User: The target is competence protein ComEA from Gammaproteobacteria.

Target sequence: MTQTISWIRTGLLAFALTFVPASLSLAAEGNTATAPVTDKVNINTADAQTMASKLKGIGLKKAEAIVAYRTANGEFKHLEELLLVRGIGQSILEKNQHSISL

Starting minibinder: DSSDEEERERIRLTAIRVVHRAFNRLDDDDDDDDDDDEDNRAIIERKIEKITRLIKEGGDIRELREDIRELRDVLERN

Backbone model:
């Protein structure tokens, strides 16, 4: 009983990297539109460009004034403190009250 | 005791509104008449900075009331 061990060392194939890009949301394809992101802007952390692009009636210059205010005077604690920023009035505050977070 | 806290908050809100009026005055007085407007603008700007600091730091309420009155008086002069 001579089992010629001719299984040549062809075990080279077993190392296929099993990193599976298929772990990539294949099952969630139907509802990928459920990004649960509120589009609120945190005025204590956002930079001037972000605030200018997302807030109505606030251009880059007013957004820079917001950043300068919080840098010099500390973070906003109340939404009404935006009125302490030059160029931001009640109308702008009301337009953006639902888009601002602290 | 608790009425002091309500009074302080009311004065703080008043201060915010007077500062906002002051900013509107500064933006409307853009005519460059080169009389003594530059001194008035400097006074208004300095008062705004002081009042803002008192609001944020929780400064003496008496001082805040006085500064509000002074700024309001400057705004009413023409």

Reply: All structures and effects discussed here are computed predictions, with no experimental confirmation.

User: The first step is I16V/T52S. Binder Ile16 rests against target Leu83 and Leu84, and binder Thr52 against target Tyr69. What happens?

Reply: The modelled interface deteriorates, so the starting design remains the reference. The variant has no reliable placement on the target. Each mutation removes a methyl group, which may loosen the nonpolar packing, though their effects can't be separated.

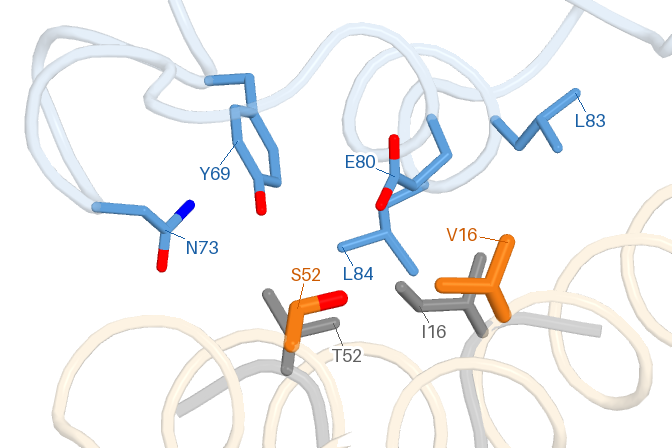
I16V/T52S near target Tyr69, Leu83 and Leu84, with old side chains in gray, new ones in orange and target residues in blue. Only one of the repeated predictions is pictured each time, with dashes for its possible hydrogen bonds; a bond that most other predictions lack is treated as absent in the text.

User: What about H20N/D39R/R65M? Binder His20 lies against target Gly89, while Asp39 and Arg65 have no steady partner on the target.

Reply: This variant is predicted to bind more tightly and becomes the reference. Asn20 hydrogen-bonds to the backbone of target Leu83 and Ile88 and also presses against Leu83. Its small amide plausibly suits that exposed backbone better than a ring does. Arg39 and Met65 form no lasting contacts, but may still contribute.

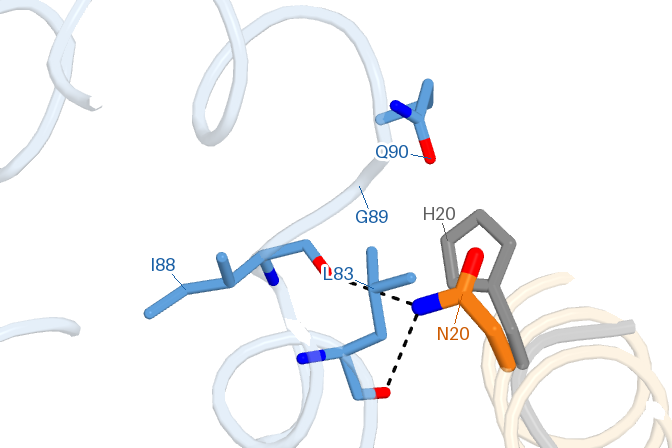
H20N beside target Leu83, Ile88, Gly89 and Gln90.

User: Next is N20T/F23N/L26D. Binder Asn20 makes those backbone bonds, Phe23 covers target Leu84, Val85 and Arg86, and Leu26 leans on target Arg86.

Reply: The modelled interface deteriorates sharply, and no dependable binding arrangement emerges. Threonine lacks the amide, and two hydrophobic side chains turn polar, so the binder probably loses hydrogen bonding and packing together.

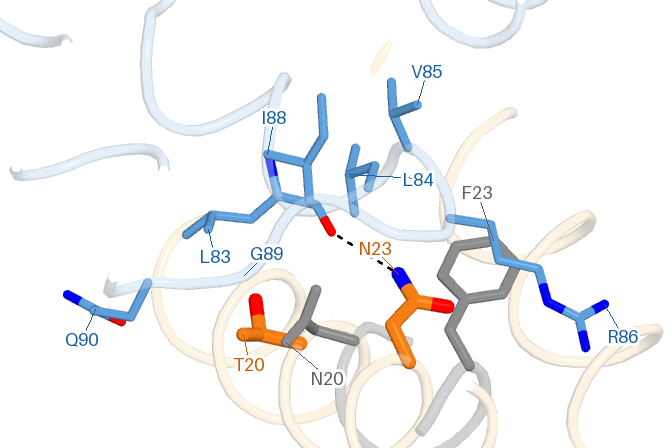
F23N and N20T with the target stretch from Leu83 to Gln90.

User: And F23N/D27E/E45W? Besides the Phe23 ring, this replaces binder Asp27 and Glu45, which both form salt bridges with target Arg86.

Reply: The combination is expected to hurt badly, and its position on the target is uncertain. Glu27 keeps the charge with a longer reach, but Trp45 cannot form a salt bridge and Asn23 offers little nonpolar surface. The site around Arg86 is probably weakened from several sides.

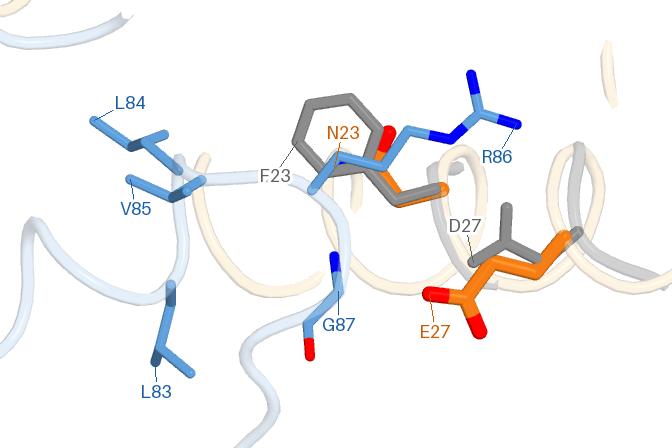
F23N and D27E near target Leu84, Val85 and Arg86, with the variant laid onto the earlier design's pose.

User: How does N20K/E45L/K56F fare? Binder Asn20 bonds to the target backbone and Glu45 pairs with target Arg86. Binder Lys56 touches target Asn73, hydrogen-bonds to the Glu75 backbone and forms a salt bridge with Glu81.

Reply: It is predicted to bind far more weakly, with no trustworthy docking. Leucine and phenylalanine cannot replace the charged groups, and lysine is a long, flexible substitute for asparagine. Losing these polar anchors together is a likely cause.

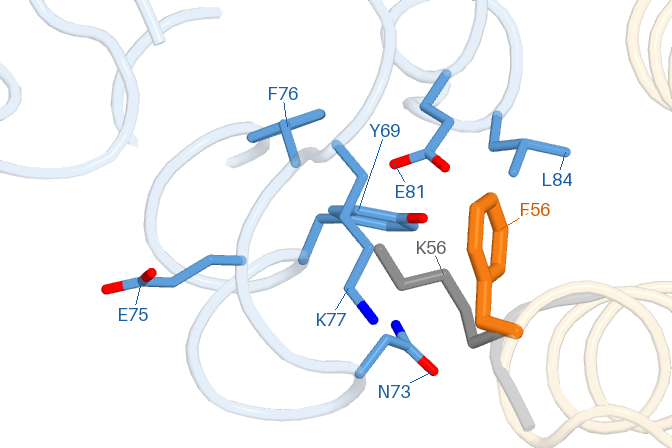
K56F near target Asn73, Glu75 and Glu81, with the variant superimposed on the earlier pose.

User: Then comes I16H/L26I/D27K. Binder Ile16 now contacts target Glu80, Leu83 and Leu84, while Leu26 and Asp27 both meet target Arg86.

Reply: These mutations are expected to hurt greatly, and the prediction cannot settle on a complex. Histidine brings polarity to the target's leucines, and Lys27 puts a positive charge where an acid paired with arginine. Either could outweigh the subtler change of shape at position 26.

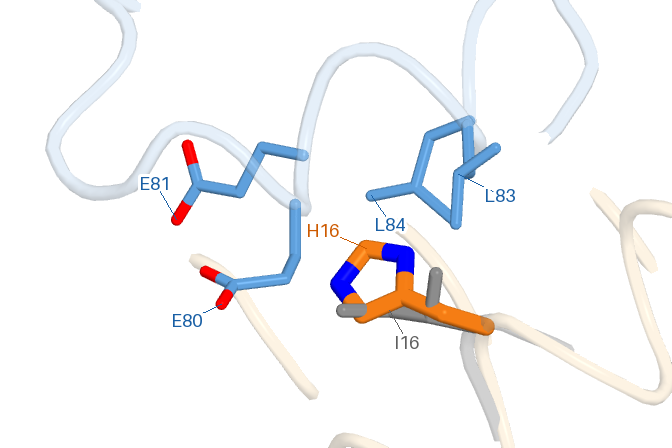
I16H by target Glu80, Leu83 and Leu84, with the variant placed on the earlier pose.

User: What does E9K/A15G do? Neither Glu9 nor Ala15, in the binder's first helix, consistently touches the target.

Reply: The modelled interface improves, making this the new reference. Lys9 and Gly15 don't engage the target either, and binder Ile55 loses its packing against target Leu84. The contacts don't explain the gain.

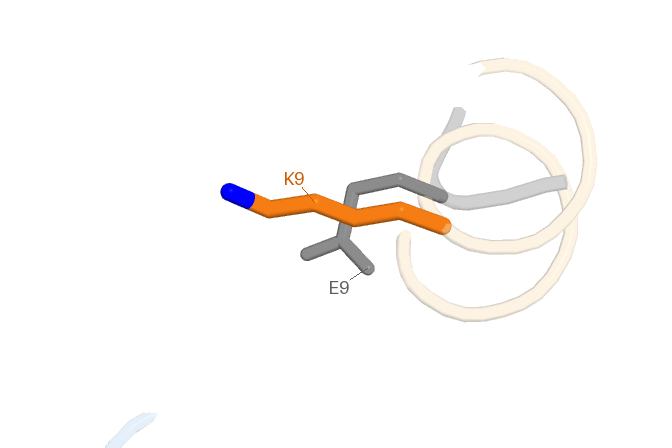
E9K, with no target residue close enough to be drawn.

User: Now take I16K/F23V/E45Y. Binder Ile16 touches target Glu80, Glu81, Leu83 and Leu84, Phe23 spans target Leu84 to Arg86, and Glu45 pairs with that arginine.

Reply: Predicted binding is much weaker, and no convincing placement remains. Although lysine might seem suited to the nearby glutamates, position 16 also faces leucines, which probably favor a nonpolar partner. Valine covers less than phenylalanine and tyrosine lacks the acid's charge, so the blame may be shared.

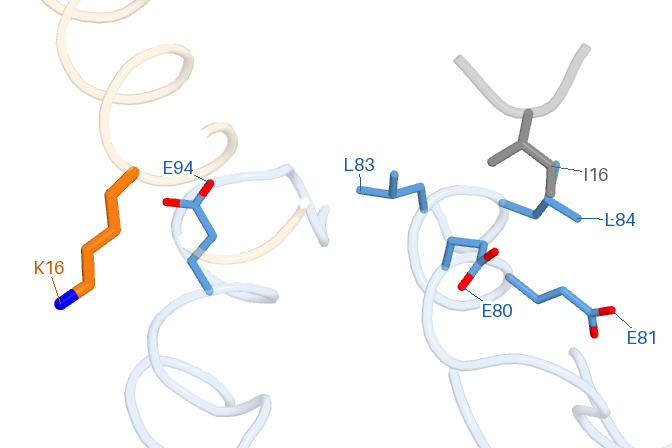
I16K near target Glu80, Glu81, Leu83 and Leu84, with the variant overlaid on the earlier pose.

User: What about K9E/T52I? Binder Lys9 has no regular target contact, and Thr52 only grazes target Tyr69, Asn73 and Leu84.

Reply: The modelled interface is essentially unchanged, so the reference stays. Ile52 settles against target Asn73 and Leu84, while Glu9 remains unengaged. The added packing brings no net benefit, though the two mutations could offset each other.

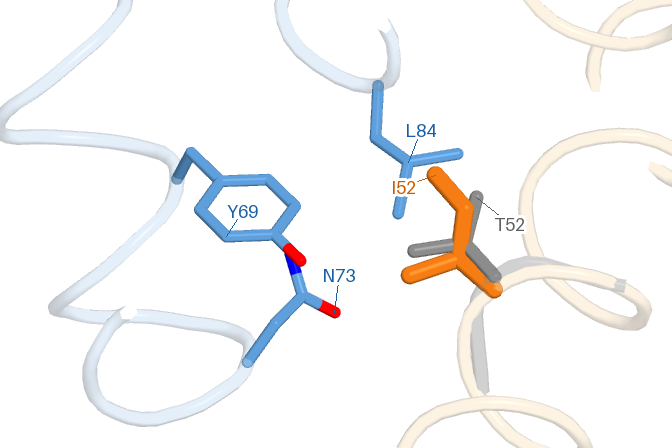
T52I beside target Tyr69, Asn73 and Leu84.

User: The next step is R17F/V74F/E76R. Binder Arg17 is in the first helix, Val74 and Glu76 are in the third, and none holds a steady contact with the target.

Reply: This set is expected to help and is carried forward as the reference. Phe17 packs against target Leu83, and binder Ile55 regains its contact with target Leu84. Fuller coverage of the leucine pair is a plausible reason. Phe74 and Arg76 gain no partners on the target, but indirect effects can't be excluded.

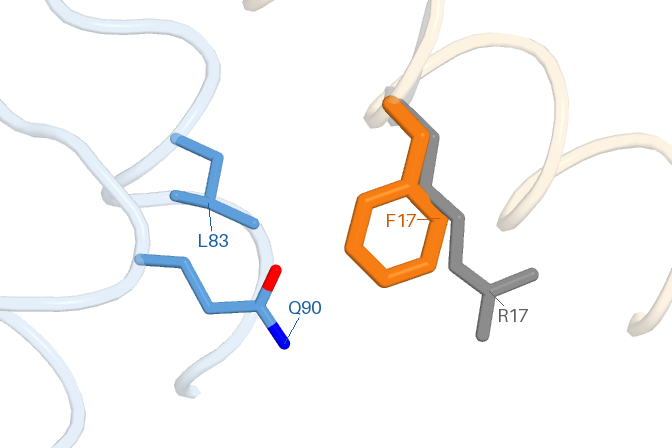
R17F next to target Leu83 and Gln90.

User: And S2N/S3L/D28R? These binder residues are all in the first helix, without stable target contacts.

Reply: Predicted binding stays about the same, and the mutations are not kept. The replacements don't engage the target either, which may be why such different chemistry is tolerated.

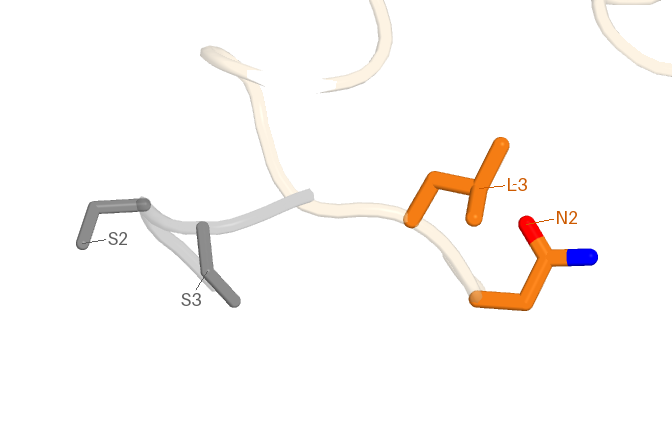
S2N and S3L, with the old binder laid onto the new pose and no target residue near enough to be drawn.

User: How about L13A/K56R? Binder Leu13 rests on target Glu80, and Lys56 contacts target Asn73, Glu75 and Glu81.

Reply: The modelled interface deteriorates severely. Ala13 no longer reaches Glu80. Arg56 keeps the Glu81 salt bridge and hydrogen-bonds to the backbone of target Asn73, Gly74 and Glu75, though the packing on Asn73 is gone. Lost packing or the bulkier charged group may be responsible, and the extra hydrogen bonds do not make up for it.

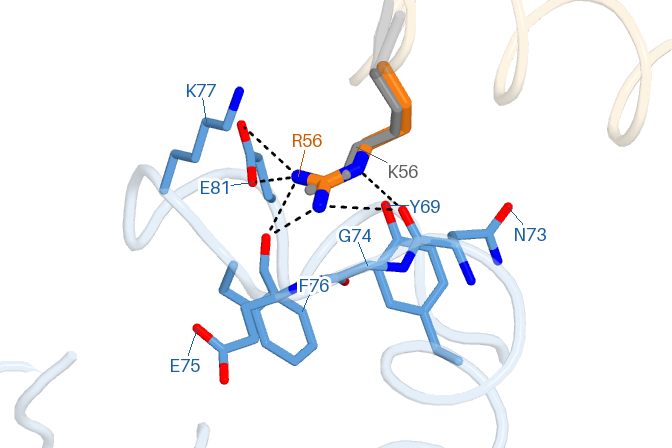
K56R with target Asn73, Gly74, Glu75 and Glu81.

User: Next is I16K/N20D/I55L. Binder Ile16 sits on target Glu80, Leu83 and Leu84, Asn20 bonds to the target's Leu83 and Ile88 backbone, and Ile55 touches target Leu84.

Reply: The variant is predicted to bind far more weakly, and where it would sit is unclear. Lys16 again brings a charge to the leucines. Aspartate has asparagine's shape but cannot donate hydrogen bonds through its side chain, which would matter if the partners are backbone carbonyls. Both seem likelier causes than the conservative I55L.

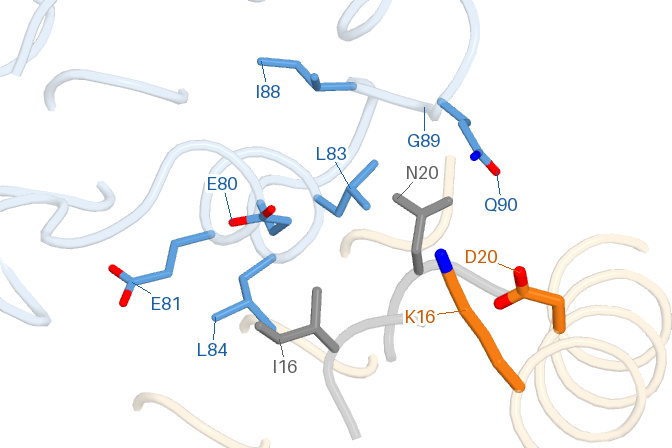
I16K and N20D near target Leu83, Leu84 and Ile88, with the variant set onto the earlier pose.

User: What happens with F17Y/D30A? Binder Phe17 lies on target Leu83, and Asp30 is in a binder loop with no lasting target contact.

Reply: The modelled interface holds roughly level, and the reference stands. Tyr17 still lies on Leu83, and Ala30 gains no partner. Either aromatic ring appears able to supply this contact.

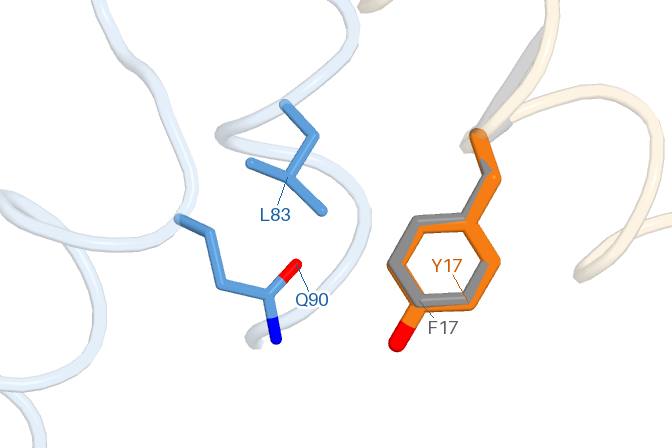
F17Y beside target Leu83 and Gln90.

User: Consider L26W/D27S. Binder Leu26 packs against target Arg86, and Asp27 forms a salt bridge with it.

Reply: The pair is expected to hurt considerably. Trp26 still meets Arg86, but Ser27 only brushes it. Binder Glu45 also loses its salt bridge to that arginine, Ile55 comes off target Leu84, and Lys56 off target Asn73. The missing charge, the larger ring or both seem to unsettle the second helix's contacts too.

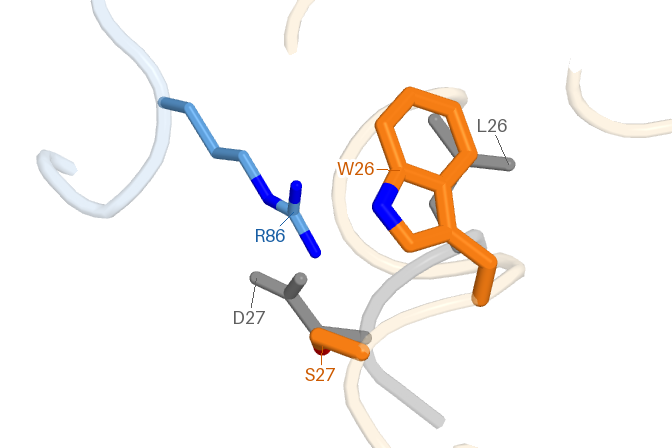
L26W and D27S around target Arg86.

User: And L26D/D27W/I55L? Binder Leu26 and Asp27 engage target Arg86 as before, and Ile55 contacts target Leu84.

Reply: Predicted binding weakens greatly. Leu55 preserves the contact with Leu84, but neither Asp26 nor Trp27 holds on to Arg86. Exchanging the nonpolar and acidic positions probably fails because each must sit in the right place along the arginine.

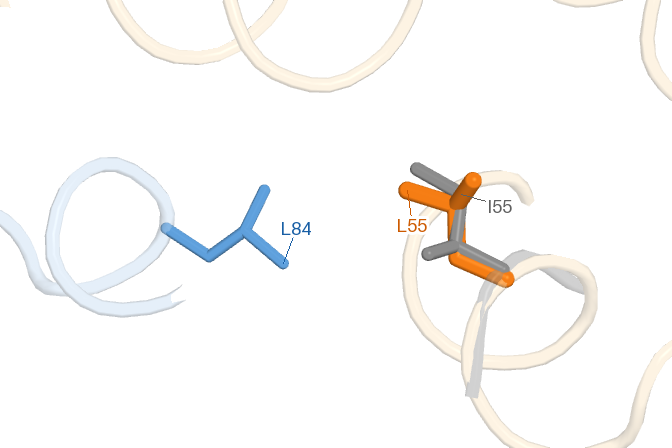
I55L against target Leu84.

User: Which design is best overall?

Reply: It is the reference that combines H20N/D39R/R65M, E9K/A15G and R17F/V74F/E76R. It is predicted to bind far more tightly than the starting design, and its interface is modelled with confidence.

Final sequence: DSSDEEERKRIRLTGIFVVNRAFNRLDDDDDDDDDDDERNRAIIERKIEKITRLIKEGGDIRELMEDIRELRDFLRRN

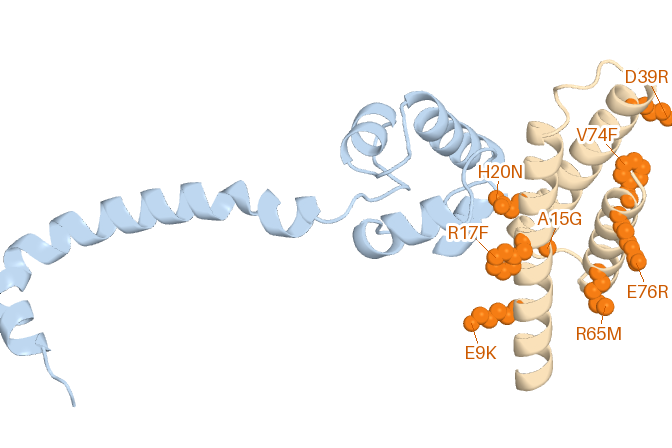
The whole final complex, with the target in pale blue, the binder in pale orange and side chains that differ from the start as orange spheres.

User: What does this target want from a binder?

Reply: The predictions favor a nonpolar face over target Leu83 and Leu84, formed by binder Ile16, Val19, Phe23 and Ile55, plus phenylalanine or tyrosine at 17. Binder Leu13 extends that face to target Glu80.

Around it, they favor well-placed polar groups. Binder Asn20 bonds to the backbone of target Leu83 and Ile88, and binder Lys56 reaches the target's Glu75 backbone and Glu81. Target Arg86 is held by salt bridges from binder Asp27 and Glu45, with Phe23 and Leu26 packed alongside.

They disfavor polar or smaller residues at binder positions 16 and 23, replacing Asn20, removing the acids around target Arg86, and combining a shorter residue at 13 with arginine at 56. Because every step changes several residues, these preferences are inferred from combinations, and no single mutation's effect is established.